Biochemist: The target is a bacterial gluconolactonase, possibly just one domain of it, and the binder is a 70-residue minibinder.

Target sequence: MSLFAEGAPLEAPNGVAIDQDGNIVVVNVGDNAVLTYDPAGSVIRTERSVEGGNDGVVVTADGTKYVSSVRHGSVSRIRPGQEAEIIASGIPSAASMCYDSIQHQLVIPLNPNYALAFVRLD

Starting binder: MKLKSISESPDGNTKYFILESDDGIELFVEFRRDGPIISPSPESQYNYSELLSLVLKYPVFDILKEYRPN

Predicted complex (target, then binder):
């Protein structure tokens, strides 16, 4: 086991995904930063979700990032080169999530209710 | 899977479903504009993998297509 990255700009990091170019995307609980690291451990992009307290992150094939704010119960969408926007809200405990490529939607387990939220990605 | 009941929020923006499988499993659906939230009975001990398997096994989304909120 080896350490890939540590310290700033990580702020209580949580969710991790691999982007379309093989880079590593990390989201922070401690702020609203969405960080992209190259495989060598250098930060090559810093983006911001609408809200902080983030948990889950998904990157689709076109480079769009989706970030769940467990603190705020929302999902931000970050299209390449664009500012983040809220695409879903009112999702209590919106935490880790996955991408369903067949239905083109996010699937989000909701603790403690043992429920699943589904967010359409049109 | 069969539709047992449907209702909607006072503002019409959310539809609520109770679905029941042939095995007697009930799913509660809160169908919002951005998508559904699906849960079993509150007393259920299903983990998320089990709930997801139920949703996929019984094509829940085919039923929900008929009632998508605007």
């Amino acid at each position: 086991m080896s350490l890939f990255a540590e310290g700033a700009p990580l702020e209580a990091p949580n969710g991790v995904a691999i982007d379309q170019d093989g880079n590593i995307v990390v989201v922070n609980v401690g702020d609203n930063a969405v960080l992209t690291y190259d495989p060598a451990g250098s930060v090559i992009r810093t983006e911001r979700s609408v809200e902080g307290g983030n948990d889950g992150v998904v990157v689709t094939a076109d480079g769009t990032k989706y970030v769940s704010s467990v603190r705020h119960g929302s999902v931000s969408r970050i299209r390449p080169g664009q500012e983040a926007e809220i695409i879903a809200s009112g999702i209590p405990s919106a935490a880790s999530m996955c991408y369903d490529s067949i239905q083109h939607q996010l699937v989000i387990p909701l603790n403690p209710n043992y429920a699943l939220a589904f967010v359409r990605l049109d | 899977m069969k539709l047992k009941s449907i209702s909607e929020s006072p503002d019409g923006n959310t539809k609520y479903f109770i679905l029941e499988s042939d095995d007697g499993i009930e799913l509660f659906v809160e169908f919002r504009r951005d998508g559904p939230i699906i849960s079993p009975s509150p007393e259920s001990q299903y983990n998320y993998s089990e709930l997801l398997s139920l949703v996929l096994k019984y094509p829940v989304f085919d039923i929900l297509k008929e009632y998508r909120p605007n």

Where is the site?

Structural biologist: Mainly along the target's strand from Y114 to R120, with S89 to P92 and P109 to N113 nearby. The binder's fourth strand pairs with that strand, and its two helices add side-chain contacts. All structures and binding effects here are computed, not measured.

Biochemist: Each trial starts from the incumbent, the best design so far. What about the binder replacement E43K?

Structural biologist: E43, in a loop, has no lasting target contact. The replacement is predicted to be harmless, but is not kept. Lysine only grazes target N113 and Y114, probably too lightly to matter.

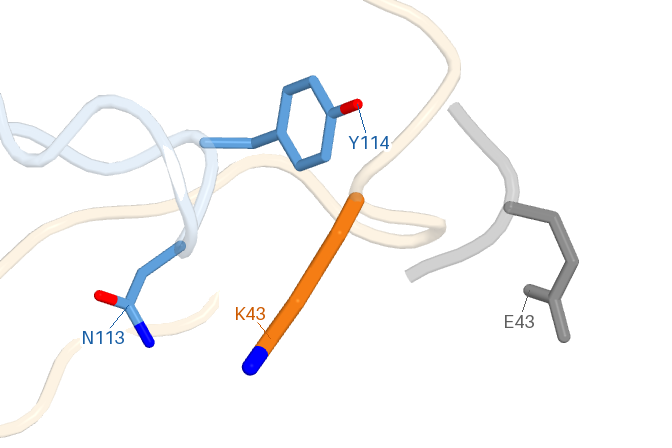
E43K near target N113 and Y114, with the old side chain gray, the new one orange and target residues blue. The close-ups each come from a single predicted structure, whose polar contacts are dashed; a bond that most other predictions lack is treated as absent in the text.

Biochemist: And N47E+F61L?

Structural biologist: Loop residue N47 brushes target Y114, while F61, in the second helix, rests on target F118. The pair is predicted to bind more weakly and is dropped. No reliable pose emerges, so contacts cannot explain the loss, and neither replacement can be blamed alone.

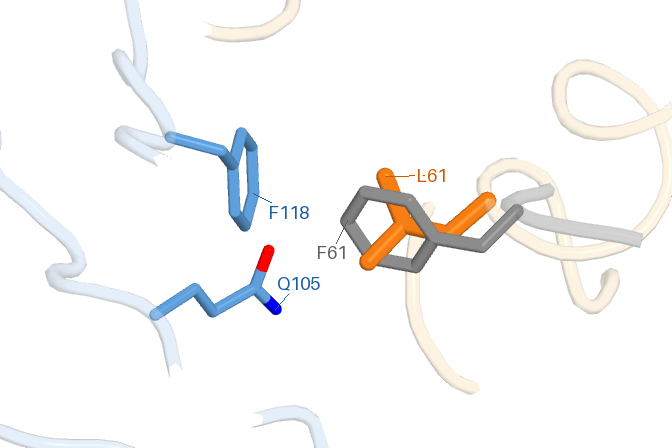
F61L with target Q105 and F118.

Biochemist: What does G35L+P36A do?

Structural biologist: Both lie in the fourth strand. G35 scarcely reaches target F118, while P36 lies against it and shares a backbone hydrogen bond with it. This design is predicted to bind far more tightly and becomes the incumbent. L35 meets target I91, and A36 keeps the backbone bond. Binder V55 and F61 gain contacts with target F118 and R120, respectively. Added hydrophobic burial and a more regular strand may both contribute.

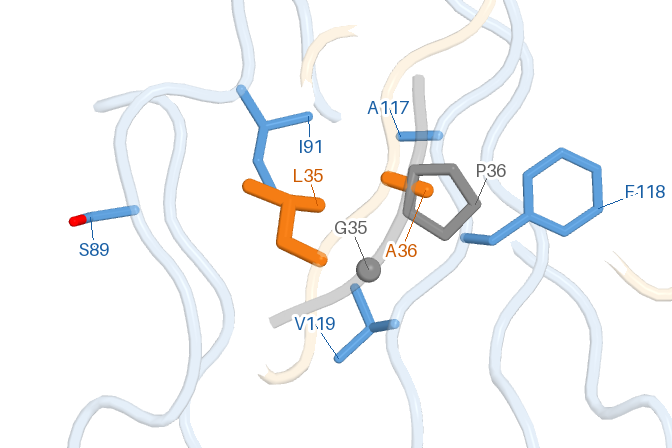
G35L+P36A with target I91, F118 and their neighbors.

Biochemist: How about F61R?

Structural biologist: F61 now leans on target F118 and R120. The replacement is predicted to be harmful. Arginine hydrogen-bonds to target Q105, but that probably cannot repay the lost packing and the positive charge placed beside R120.

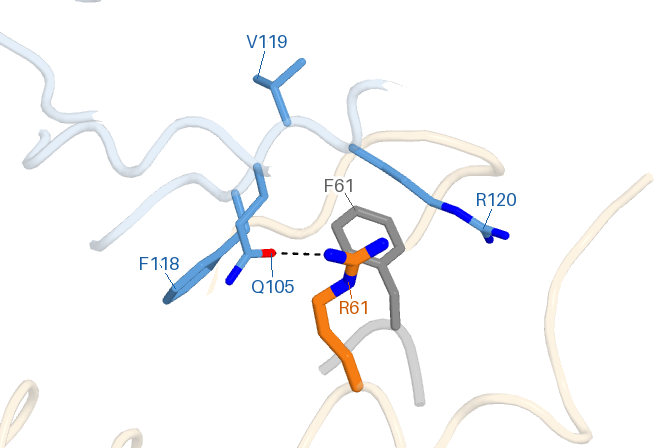
F61R with target Q105, F118 and R120.

Biochemist: And F61Y?

Structural biologist: Starting from the same phenylalanine contacts, this variant is predicted to bind more weakly. Tyrosine still touches target R120, but trades packing against target F118 for a hydrogen bond to its backbone. The spot seems to prefer a purely nonpolar ring, and F61 stays.

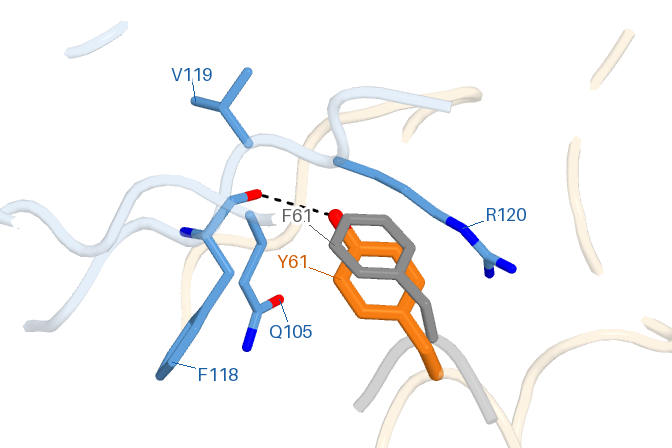
F61Y with target F118 and R120.

Biochemist: What happens with I38K?

Structural biologist: I38, in the fourth strand, pairs its backbone with target L116 and sets its side chain against target F118. The variant is predicted to bind far more weakly. It has no dependable pose, but a charge is plausibly costly on this hydrophobic patch.

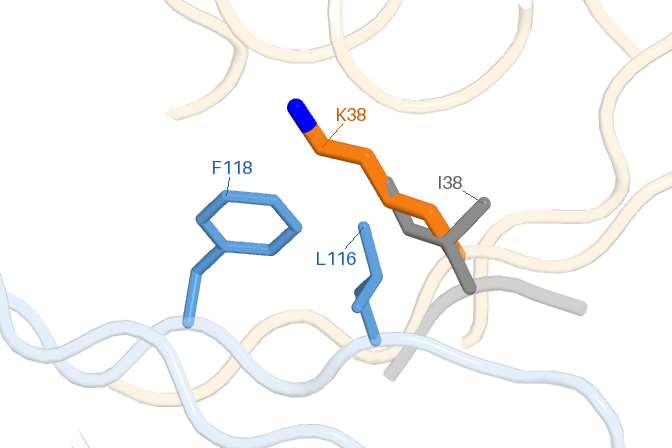
I38K with target L116 and F118.

Biochemist: And L35F?

Structural biologist: L35 sits against target I91. The replacement is predicted to be very harmful. Phenylalanine reaches target G90, I91 and V119, yet hydrogen bonds vanish between binder R32 and target S89, and between binder D34 and target R120. The bulkier ring may pry this end of the interface out of alignment.

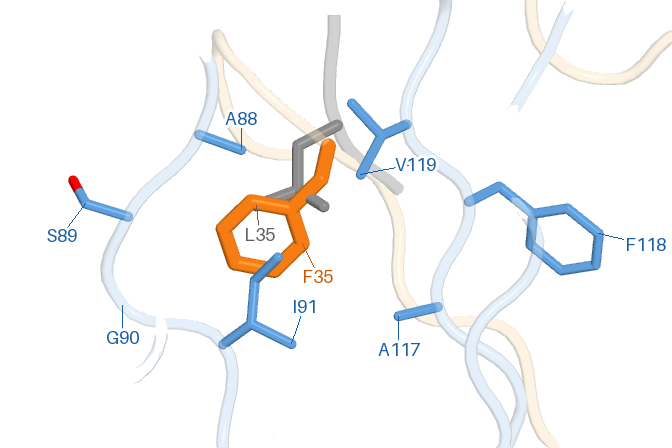
L35F with target G90, I91 and V119.

Biochemist: What about R32W?

Structural biologist: R32, in the third strand, hydrogen-bonds to the backbone of target S89. The variant is predicted to bind more weakly. Tryptophan finds no steady partner, and the lost bond apparently outweighs a new salt bridge from binder D34 to target R120.

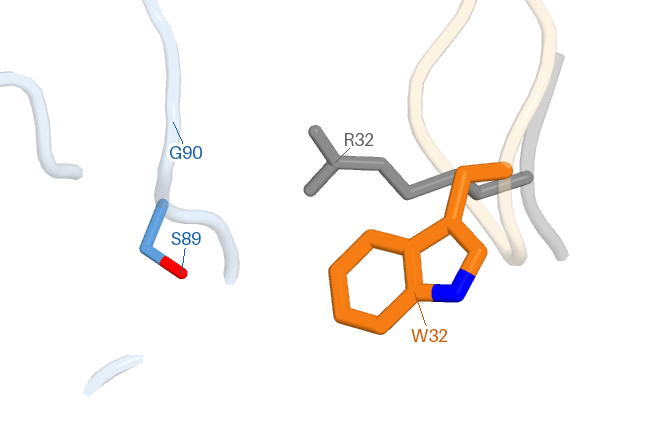
R32W with target S89 and G90.

Biochemist: How does A36M+L51N fare?

Structural biologist: A36 pairs with the backbone of target F118, and L51, in the first helix, contacts target A115. Together the replacements are predicted to be harmful. M36 keeps the backbone bond, while N51 swaps packing for a hydrogen bond to the backbone of target Y114. Lost hydrophobic contact could be responsible, though the two effects are not separated.

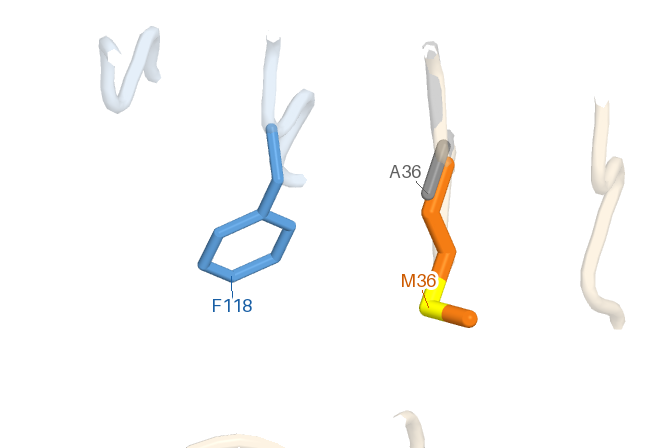
A36M with target F118.

Biochemist: And A36P, restoring the starting residue?

Structural biologist: A36 has just that backbone bond to target F118. The reversal is predicted to bind far more weakly, and no trustworthy pose emerges. So alanine matters when L35 is present. Proline made the bond beside G35, which suggests its rigid backbone is harder to accommodate next to leucine than next to flexible glycine.

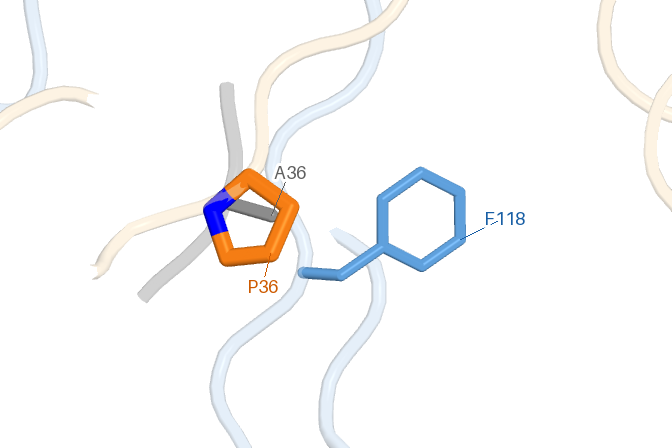
A36P with target F118.

Biochemist: What does R68W do?

Structural biologist: R68, in a loop, lies against target R120 despite their like charges. The replacement is predicted to be harmful. Tryptophan makes no stable contact, and binder K65 now sits near R120, so packing may be lost without relieving the repulsion.

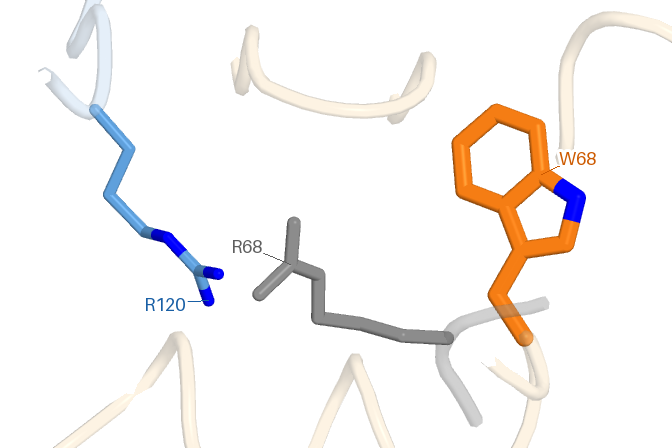
R68W with target R120.

Biochemist: And Y48H?

Structural biologist: In the incumbent, still G35L+P36A, Y48 of the first helix touches target P109 and Y114 and hydrogen-bonds to target N111. The variant is predicted to bind more tightly and takes over. Histidine keeps both packing partners, adds target L116, and hydrogen-bonds to the backbones of target L110 and A115. Its smaller ring, with two nitrogens, probably fits these backbone groups better.

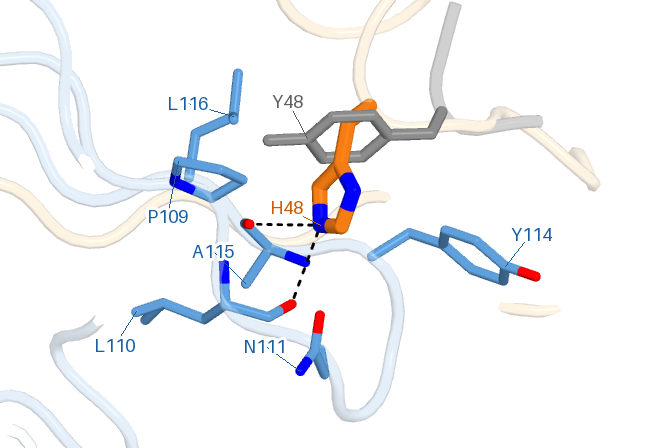
Y48H with target P109, L110, N111, Y114, A115 and L116.

Biochemist: What about P59D?

Structural biologist: P59, in a loop, rests against target Q103. The replacement is predicted to be helpful and joins the incumbent. Aspartate has no persistent target contact, and binder V55 and F61 lose their packing with target F118 and R120, respectively. The contacts do not explain this gain.

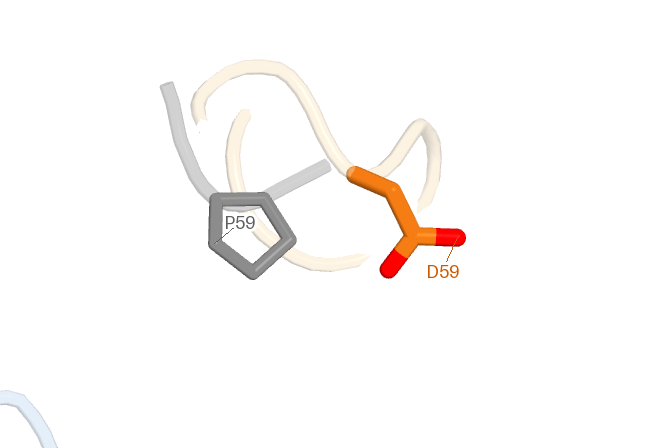
P59D, with no target residue close enough to draw.

Biochemist: What happens with L35G?

Structural biologist: L35 still contacts target I91. Going back to glycine is predicted to be harmful. G35 only skims target F118 and R120, and binder D34 loses the salt bridge it makes to R120 in the incumbent. This suggests leucine contributes in its own right, probably by covering I91.

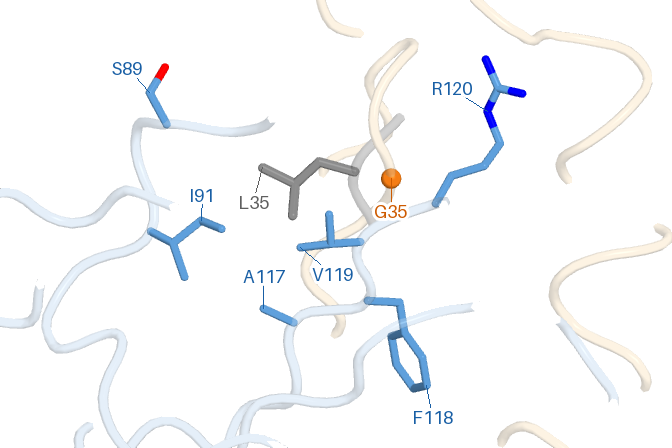
L35G with target I91, F118 and R120.

Biochemist: And L52A?

Structural biologist: L52, in the first helix, lies across target L116 and F118. The variant is predicted to bind about as tightly, so the incumbent stands. Alanine hardly reaches L116, but binder V55 regains contact with F118, perhaps compensating.

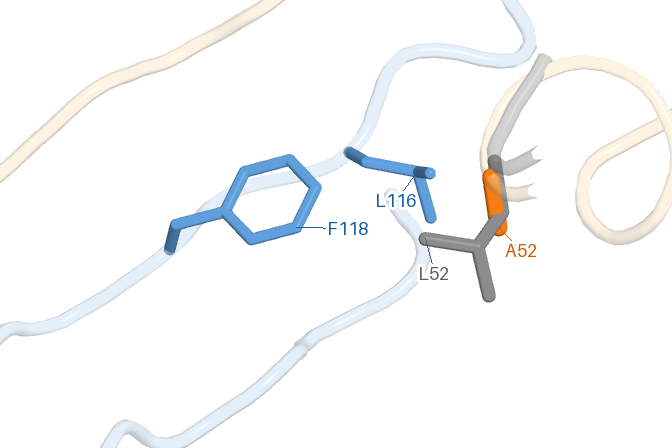
L52A with target L116 and F118.

Biochemist: How about R32Y+L35E?

Structural biologist: R32 bonds to the backbone of target S89, and L35 covers target I91. The pair is predicted to bind far more weakly. Y32 has no steady contact, while E35 leaves I91 to touch target A88 and bond to the S89 backbone. Losing both original interactions probably hurts, but their shares are unknown.

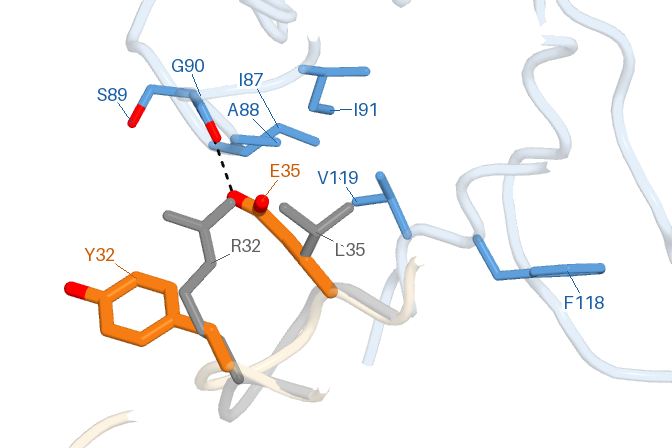
R32Y+L35E with target A88, S89 and I91.

Biochemist: Which design comes out best overall?

Structural biologist: The one carrying G35L+P36A+Y48H+P59D. It is predicted to bind far more tightly than the start, with a confidently modelled interface.

Final binder: MKLKSISESPDGNTKYFILESDDGIELFVEFRRDLAIISPSPESQYNHSELLSLVLKYDVFDILKEYRPN

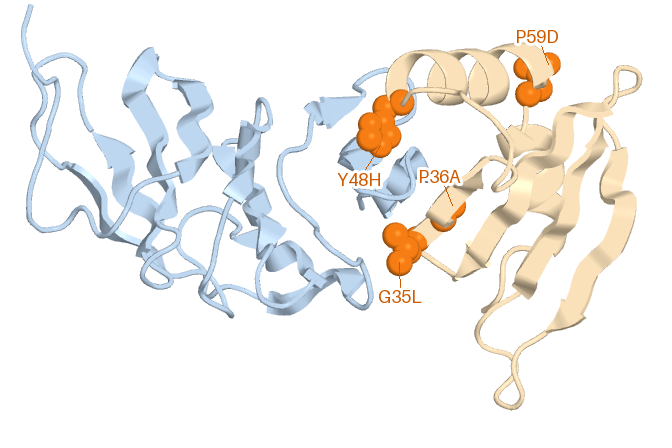
The whole final complex, with the target pale blue, the binder pale orange and side chains that differ from the start as orange spheres.

Biochemist: What does this target want from a binder?

Structural biologist: The predictions favor backbone pairing from binder D34, A36 and I38 to target R120, F118 and L116, surrounded by nonpolar side chains. That means leucine at binder position 35 against target I91, isoleucine at 38 and phenylalanine at 61 against target F118, and probably leucine at 51 against target A115 and L116. They also favor arginine at 32 and histidine at 48, both bonding to target backbone, and alanine at 36. Aspartate at 59 and arginine at 68 are preferred for less clear reasons, while 52 tolerates alanine.

They argue against lysine at 38, arginine or tyrosine at 61, tryptophan at 32 or 68, and proline at 36 beside L35. At 35 the fit appears narrow, with glycine too small and phenylalanine too large.